Side-chain preferences of a minibinder against a putative head-tail adaptor

The target is a putative head-tail adaptor from Rhodobacterales, and the sequence used here may represent a single domain of the protein. Its binding site consists mainly of β-strand residues, together with an adjoining loop.

Target sequence: MRTPRLSRRLRLEAPIHAPDGSGGFTKGWFELGALWAEVAPAGPRLAAQPGAIETKLPLKVTVRAAPYGSPSRPEPGQRFRDGARVFPIASVADDAAGRFLLCLAHEEAAL

Starting sequence of the 64-residue minibinder: LLSLRNAREKLEAFLRKQGEHEARYRVIRADDRRGNYEFEVRTPRGRYLVRFIEGEVYVTPLPQ

Computed backbone of the complex, before any changes:
Amino acid sequence: MRTPRLSRRLRLEAPIHAPDGSGGFTKGWFELGALWAEVAPAGPRLAAQPGAIETKLPLKVTVRAAPYGSPSRPEPGQRFRDGARVFPIASVADDAAGRFLLCLAHEEAAL
Amino acid sequence: LLSLRNAREKLEAFLRKQGEHEARYRVIRADDRRGNYEFEVRTPRGRYLVRFIEGEVYVTPLPQ
Repeated sequence: MRTPRLSRRLRLEAPIHAPDGSGGFTKGWFELGALWAEVAPAGPRLAAQPGAIETKLPLKVTVRAAPYGSPSRPEPGQRFRDGARVFPIASVADDAAGRFLLCLAHEEAAL
Repeated sequence: LLSLRNAREKLEAFLRKQGEHEARYRVIRADDRRGNYEFEVRTPRGRYLVRFIEGEVYVTPLPQ
């Protein structure tokens, strides 16, 4: 893997979903920290694959590896945020050398 | 719309679920017209900005 250019500053957020004691749920997001990242389309060939019709644009978000238990280590189910733009995380994988995390995400419209 | 009383109750319930029995909080901003509220929360583990915006909660750690 070439050295990624970690030039975009993103916020990492974890979901909040908790019963509120009145039959409803408290929903929202906890900001875990900020990360420097490379955000790239998941390749120009992904939209051209037969039968691979995506309703959301897939993205690869690359960040520096962090120790397990680190509060700013991305996990599936969390999201990245850049202002009003949000990028839910579907999967996280280490690169072969263990120096980076490769996050598969997509952009959701923030209305 | 979320009222200030309901926002406080939700915050207290959330803090209890997180085991934060010694948390203290104060209202920083209240916008009853939109149902938006901001709290500063102090716990032994840190300080947090807790915002209720359009029925969702956003928690941001603050510097000690």

All structures and binding effects described here are computed, not measured, and may be mistaken. In the starting complex, the binder's fourth strand pairs with the target through backbone hydrogen bonds, from Val57 to target Lys27 and Trp29 and from Val59 to target Trp29 and Glu31. Around this pairing, binder Phe14 and Val59 rest against target Ile16, binder Tyr58 against target Trp29, and binder Tyr48, Val59 and Pro61 against target Phe30. Every substitution is in the binder, and each mutant is built on and compared with the baseline, the best design up to that point.

If we make p.Val57Asp and p.Tyr58Val in the starting binder, predicted binding goes down. The mutant cannot be placed reliably on the target, so its contacts are unknown. Aspartate is a poor strand former and may unsettle the backbone pairing, while valine offers target Trp29 less surface than tyrosine does. Either could be responsible, and neither is kept.

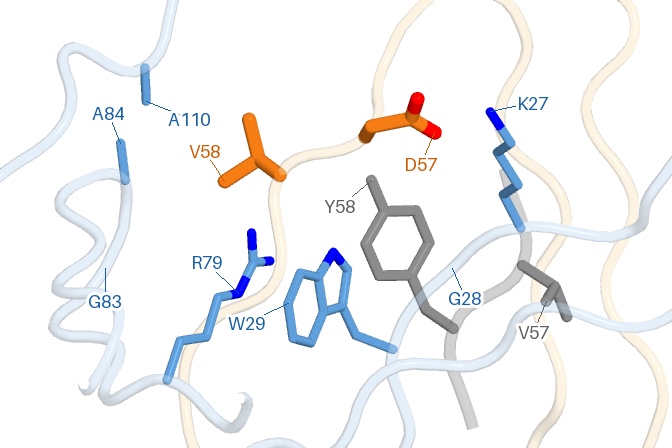
Substitutions p.Val57Asp and p.Tyr58Val are laid onto the earlier pose near target Lys27, Trp29 and Arg79, with old side chains gray, new ones orange and target residues blue. Here and below, any dashes link polar atoms that lie close in one sampled model; the text follows the consensus of the predictions, so the two can differ.

If we introduce p.Lys17Met and p.Gly55Glu, we see much tighter predicted binding. Binder residue 17, in the first helix, only grazes target Pro19 before and after, as does loop residue 55 with target Lys27. Elsewhere, binder Ala13 comes to rest on target Asp20. Methionine may suit the nonpolar proline ring better than lysine does, but the contacts neither explain so large a gain nor apportion it. Both substitutions enter the baseline.

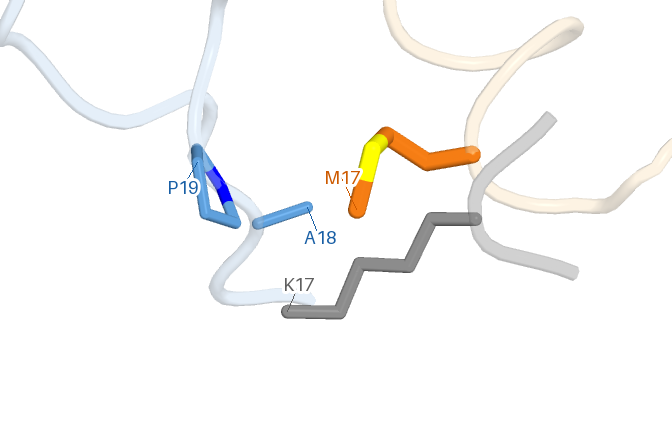
Substitution p.Lys17Met is shown beside target Ala18 and Pro19.

Carrying p.Glu55Gly and p.Thr60Glu, the binder is predicted to bind far worse than the baseline. Both original residues are marginal to the interface, Glu55 near target Lys27 and Thr60 near target Glu31, and the mutant has no dependable pose. Repulsion between the new Glu60 and target Glu31 is plausible, although this pair alone cannot separate it from the return to glycine. The baseline stands.

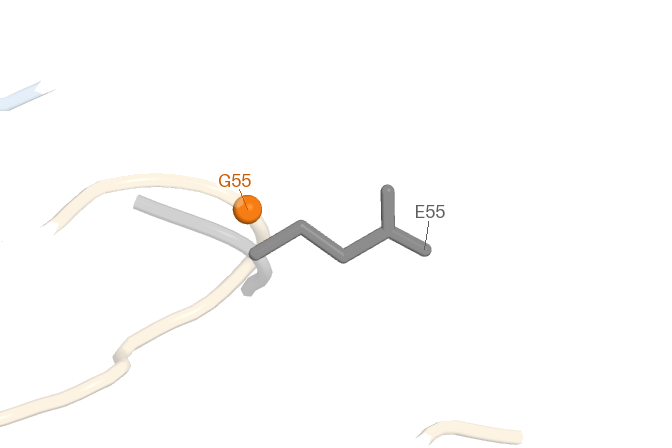
Substitution p.Glu55Gly is laid onto the earlier pose, with no target residue near enough to draw.

The substitution p.Val57Met is worth a look, because it greatly improves predicted binding. Like the baseline's valine, methionine lies against target Ile16 and Thr26 and makes backbone hydrogen bonds with target Lys27 and Trp29. Its neighbours adjust: binder Glu56 now meets target Lys27, while binder Val59 leaves target Ile16 and binder Pro61 leaves target Phe30. The longer, flexible side chain probably fits the same surface more closely. Met57 is carried forward.

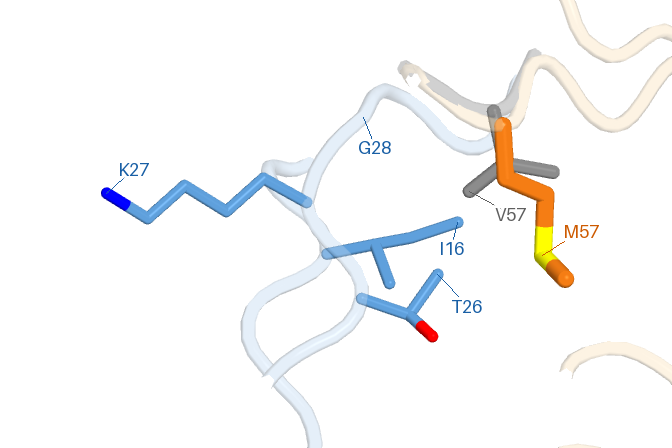
Substitution p.Val57Met is shown with target Ile16, Thr26, Lys27 and Gly28.

Together, p.Ala13Ser and p.Glu56Met are expected to weaken binding severely. In the helix, serine gives up alanine's contact with target Asp20 and only brushes target Pro19. In the strand, methionine still lies against target Lys27 but lacks the complementary charge of glutamate. Binder Tyr48 also loses target Phe30. The cost could arise at either position, and both substitutions are discarded.

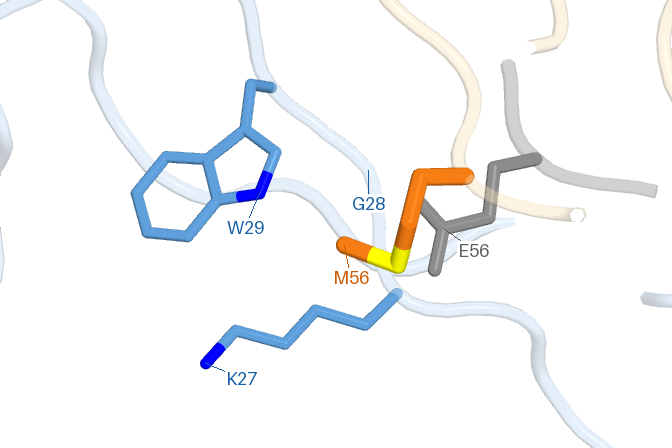
Substitution p.Glu56Met is shown with target Lys27, Gly28 and Trp29.

If we make p.Glu55Gly alone, predicted binding stays about the same. Either residue makes only glancing contact with target Lys27, so this loop side chain appears to contribute little. By inference, Met17 accounts for the earlier gain alongside Glu55, and Glu60 for the earlier loss alongside Gly55, although both comparisons predate Met57. The baseline retains Glu55.

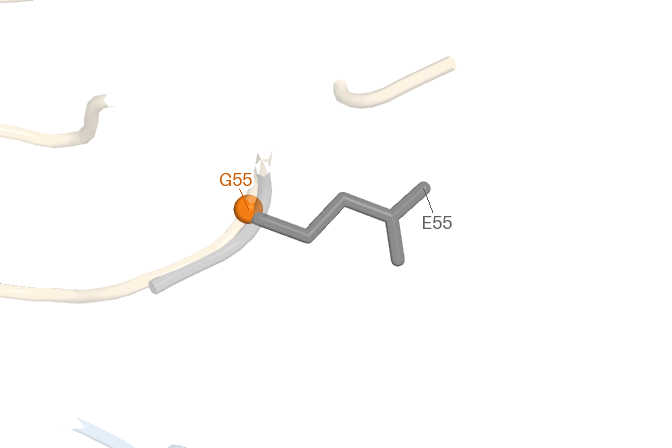
Substitution p.Glu55Gly is shown without target residues, none being close enough to draw.

If we introduce p.Glu56Tyr and p.Tyr58Ile, the prediction is much looser binding. Tyr56 keeps the contact with target Lys27 and reaches target Leu111, and Ile58 stays on target Trp29. Other contacts appear, including a salt bridge from binder Arg51 to target Glu31, so the contacts alone do not explain the loss. Removing a negative charge beside the lysine, or an aromatic ring beside the tryptophan, may outweigh these additions. Neither substitution is kept.

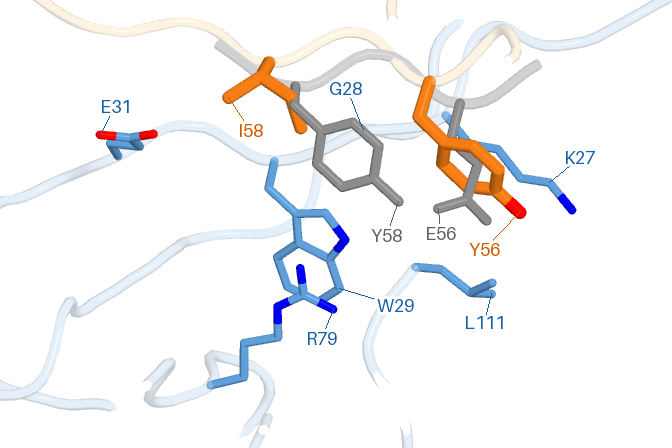
Substitutions p.Glu56Tyr and p.Tyr58Ile are shown with target Lys27, Trp29, Glu31, Arg79 and Leu111.

Carrying p.Lys10Asn and p.Thr60Lys, the binder is modelled as binding far worse than the baseline. Lys10, in the helix, forms a salt bridge with target Asp20 and a hydrogen bond to the backbone of target Phe25. Asparagine touches Asp20 without pairing charges and bonds instead to the target backbone at Pro19 and Gly21. Lys60 meets target Glu31 but also approaches the like charge of target Arg11. The pose shifts, and binder Met57 loses both target Thr26 and its backbone bond to target Lys27. Either change in charge could be the cause, and the baseline is unchanged.

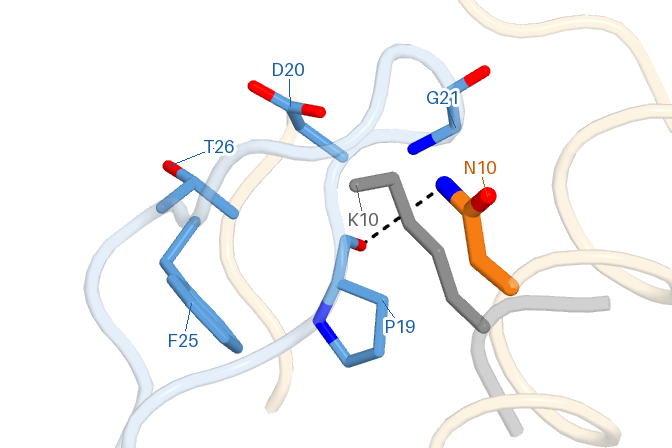
Substitution p.Lys10Asn is shown with target Pro19, Asp20, Gly21, Phe25 and Thr26.

The substitution p.Met57Glu merits attention, because it severely impairs predicted binding. No trustworthy pose emerges. Glutamate would bring a charge to the place where methionine covers target Ile16 and Thr26, and the cost of burying it probably undermines the strand pairing. This agrees with the loss seen in the mutant containing Asp57, and Met57 stays.

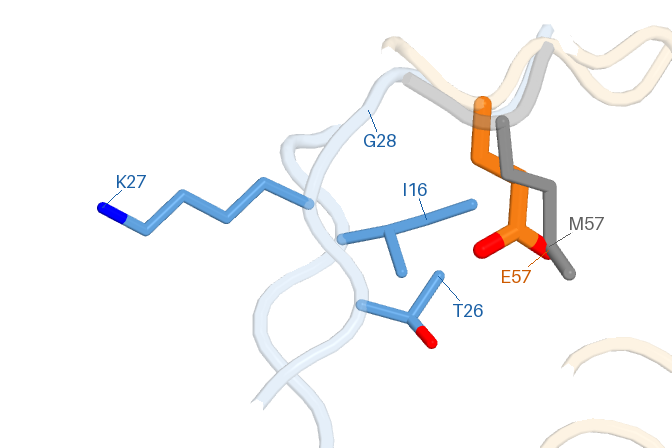
Substitution p.Met57Glu is laid onto the earlier pose beside target Ile16, Thr26, Lys27 and Gly28.

The pair p.Ala13Gly and p.Glu56Met is expected to weaken binding greatly. The binder's placement becomes uncertain, leaving the fate of its contacts with target Asp20 and Lys27 unknown. Glycine removes alanine's methyl group and tends to destabilize helices. However, Met56 is common to this mutant and the unfavourable one containing Ser13, so the lost charge could account for both. The pair is set aside.

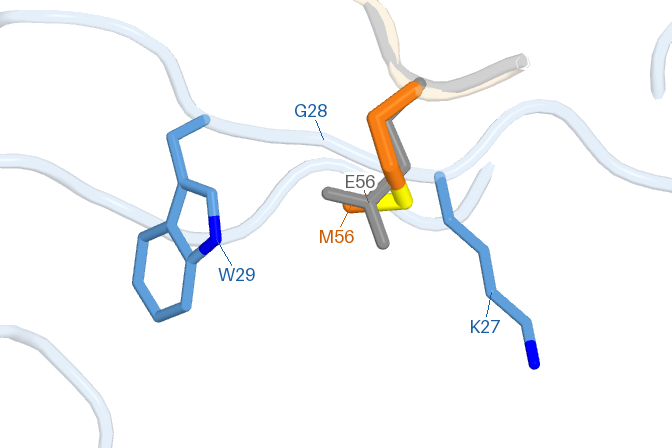
Substitution p.Glu56Met is laid onto the earlier pose beside target Lys27, Gly28 and Trp29.

If we make p.Phe14Leu and p.Glu56Lys, predicted binding falls steeply. Here too the complex is too uncertain to supply contacts. Leucine may cover target Ile16 less well than the phenylalanine ring, and Lys56 would set a positive charge against target Lys27. The effects cannot be separated, and the baseline keeps Phe14 and Glu56.

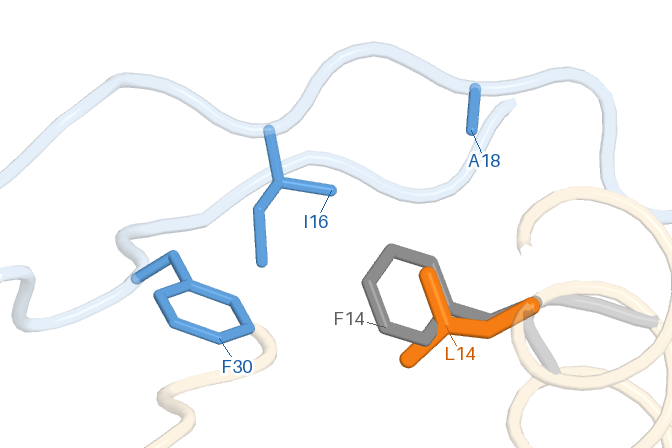
Substitution p.Phe14Leu is laid onto the earlier pose beside target Ile16, Ala18 and Phe30.

If we introduce p.Lys10Thr and p.Glu56Tyr, we see much looser binding in the model. Thr10 leans on target Thr26 in place of lysine's bonds to target Asp20 and Phe25, while Tyr56 remains against target Lys27. Binder Phe14 and Met17 gain nonpolar contacts, but binder Ala13 leaves target Asp20 and binder Met57 leaves target Thr26. The added packing apparently cannot compensate for removing complementary charges, and the mutant is not retained.

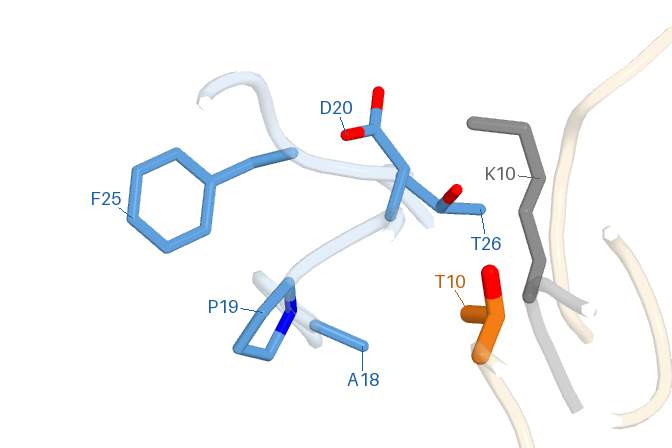
Substitution p.Lys10Thr is shown with target Ala18, Pro19, Asp20, Phe25 and Thr26.

Carrying p.Met57Leu and p.Thr60Glu, the binder has far weaker predicted binding than the baseline. Leucine preserves methionine's contacts with target Ile16 and Thr26, along with the backbone pairing. Glu60, however, brings a like charge close to target Glu31, which threonine only skims. Since both mutants containing Glu60 fare badly, repulsion is the likelier explanation, though a poorer fit of branched leucine is not excluded. Neither is adopted.

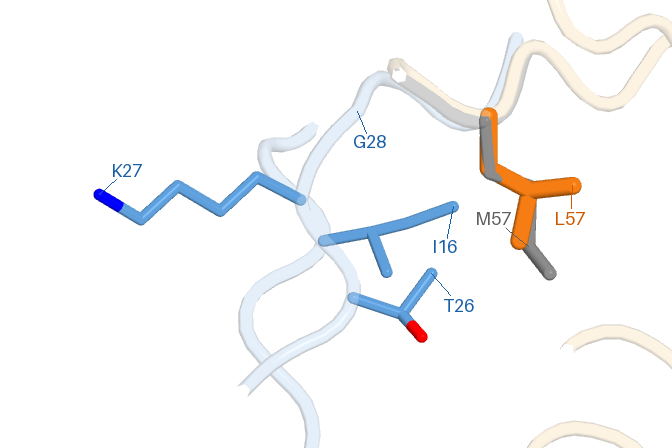
Substitution p.Met57Leu is shown with target Ile16, Thr26, Lys27 and Gly28.

The substitution p.Lys10Val is worth examining, because on its own it greatly impairs predicted binding. Valine touches target Asp20 and Thr26 but can form neither the salt bridge to the former nor the hydrogen bond to target Phe25. The helix gains contacts with target Ala18 and Pro19, while binder Ala13 and Met57 again lose target Asp20 and Thr26, respectively. This isolates the value of Lys10, which probably lies in its reach and charge, and lysine remains in the baseline.

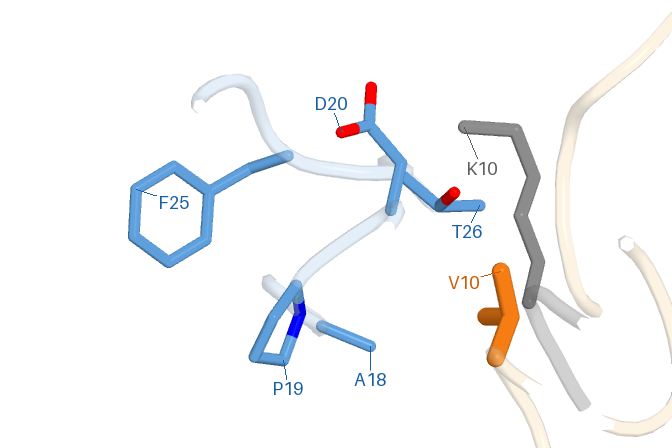
Substitution p.Lys10Val is shown with target Ala18, Pro19, Asp20, Phe25 and Thr26.

The combination of p.Glu9Tyr and p.Ala13Arg is expected to weaken binding. In the baseline, Glu9 skirts target Asp20 and Ala13 sits against it. The mutant adopts a different pose, with Tyr9 at target Leu32 and Pro71, and Arg13 lying along target Phe30 and Leu32 and forming a salt bridge with target Glu31. The larger side chains may not fit the original arrangement, and their new contacts belong to a less favourable one. They are not carried forward.

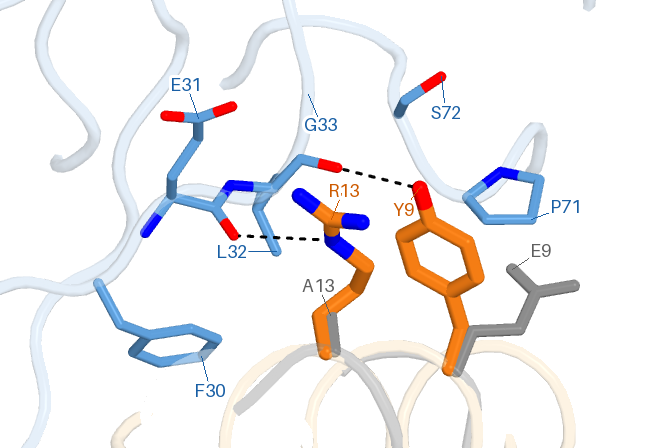
Substitutions p.Ala13Arg and p.Glu9Tyr are shown near target Phe30, Glu31, Leu32 and Pro71, with the old binder laid onto the new pose.

If we make p.Lys10Gln and p.Tyr48Arg, computed binding goes down. Glutamine exchanges lysine's bonds to target Asp20 and Phe25 for a hydrogen bond to target Thr26. In the binder's third strand, Arg48 scarcely reaches target Phe30, where tyrosine had packed. Binder Phe14 gains contact with that ring and binder Met17 with target Pro19, seemingly without making up the difference. Either substitution may contribute, and both are dropped.

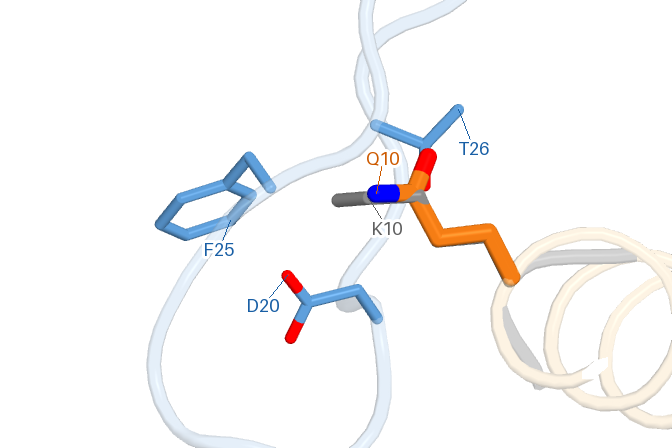
Substitution p.Lys10Gln is shown with target Asp20, Phe25 and Thr26.

The best design of the series carries p.Lys17Met, p.Gly55Glu and p.Val57Met. It is predicted to bind far better than the starting binder, and its interface is modelled with confidence.

Final sequence: LLSLRNAREKLEAFLRMQGEHEARYRVIRADDRRGNYEFEVRTPRGRYLVRFIEEEMYVTPLPQ

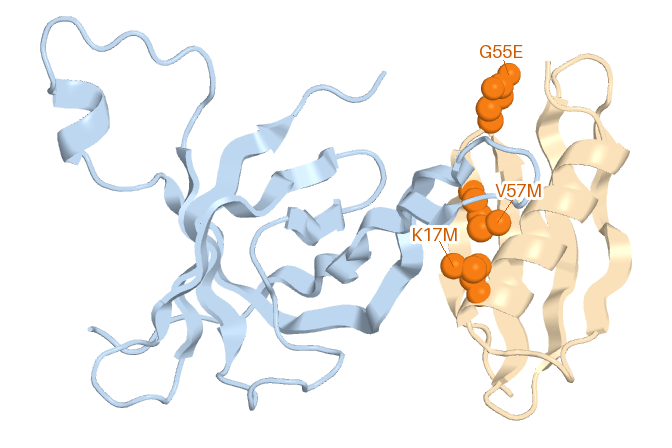
The final complex is shown with the target pale blue, the binder pale orange and the side chains that differ from the start as orange spheres.

The predictions favour a binder whose strand pairs, through positions 57 and 59, with the target backbone at Lys27, Trp29 and Glu31. The clearest side-chain preferences are a flexible, nonpolar methionine at 57, against target Ile16 and Thr26, and a long, positive lysine at 10, reaching target Asp20 and the Phe25 backbone. Paired substitutions give less direct support to binder Met17 near target Pro19, a small Ala13 against target Asp20, an acidic Glu56 beside target Lys27, and aromatic residues at 14, 48 and 58 on target Ile16, Phe30 and Trp29, respectively. Binder position 55 accepts either glycine or glutamate. The predictions disfavour acidic residues at 57 and probably 60, uncharged replacements at 10 and probably 56, and extra packing obtained at the expense of complementary charge.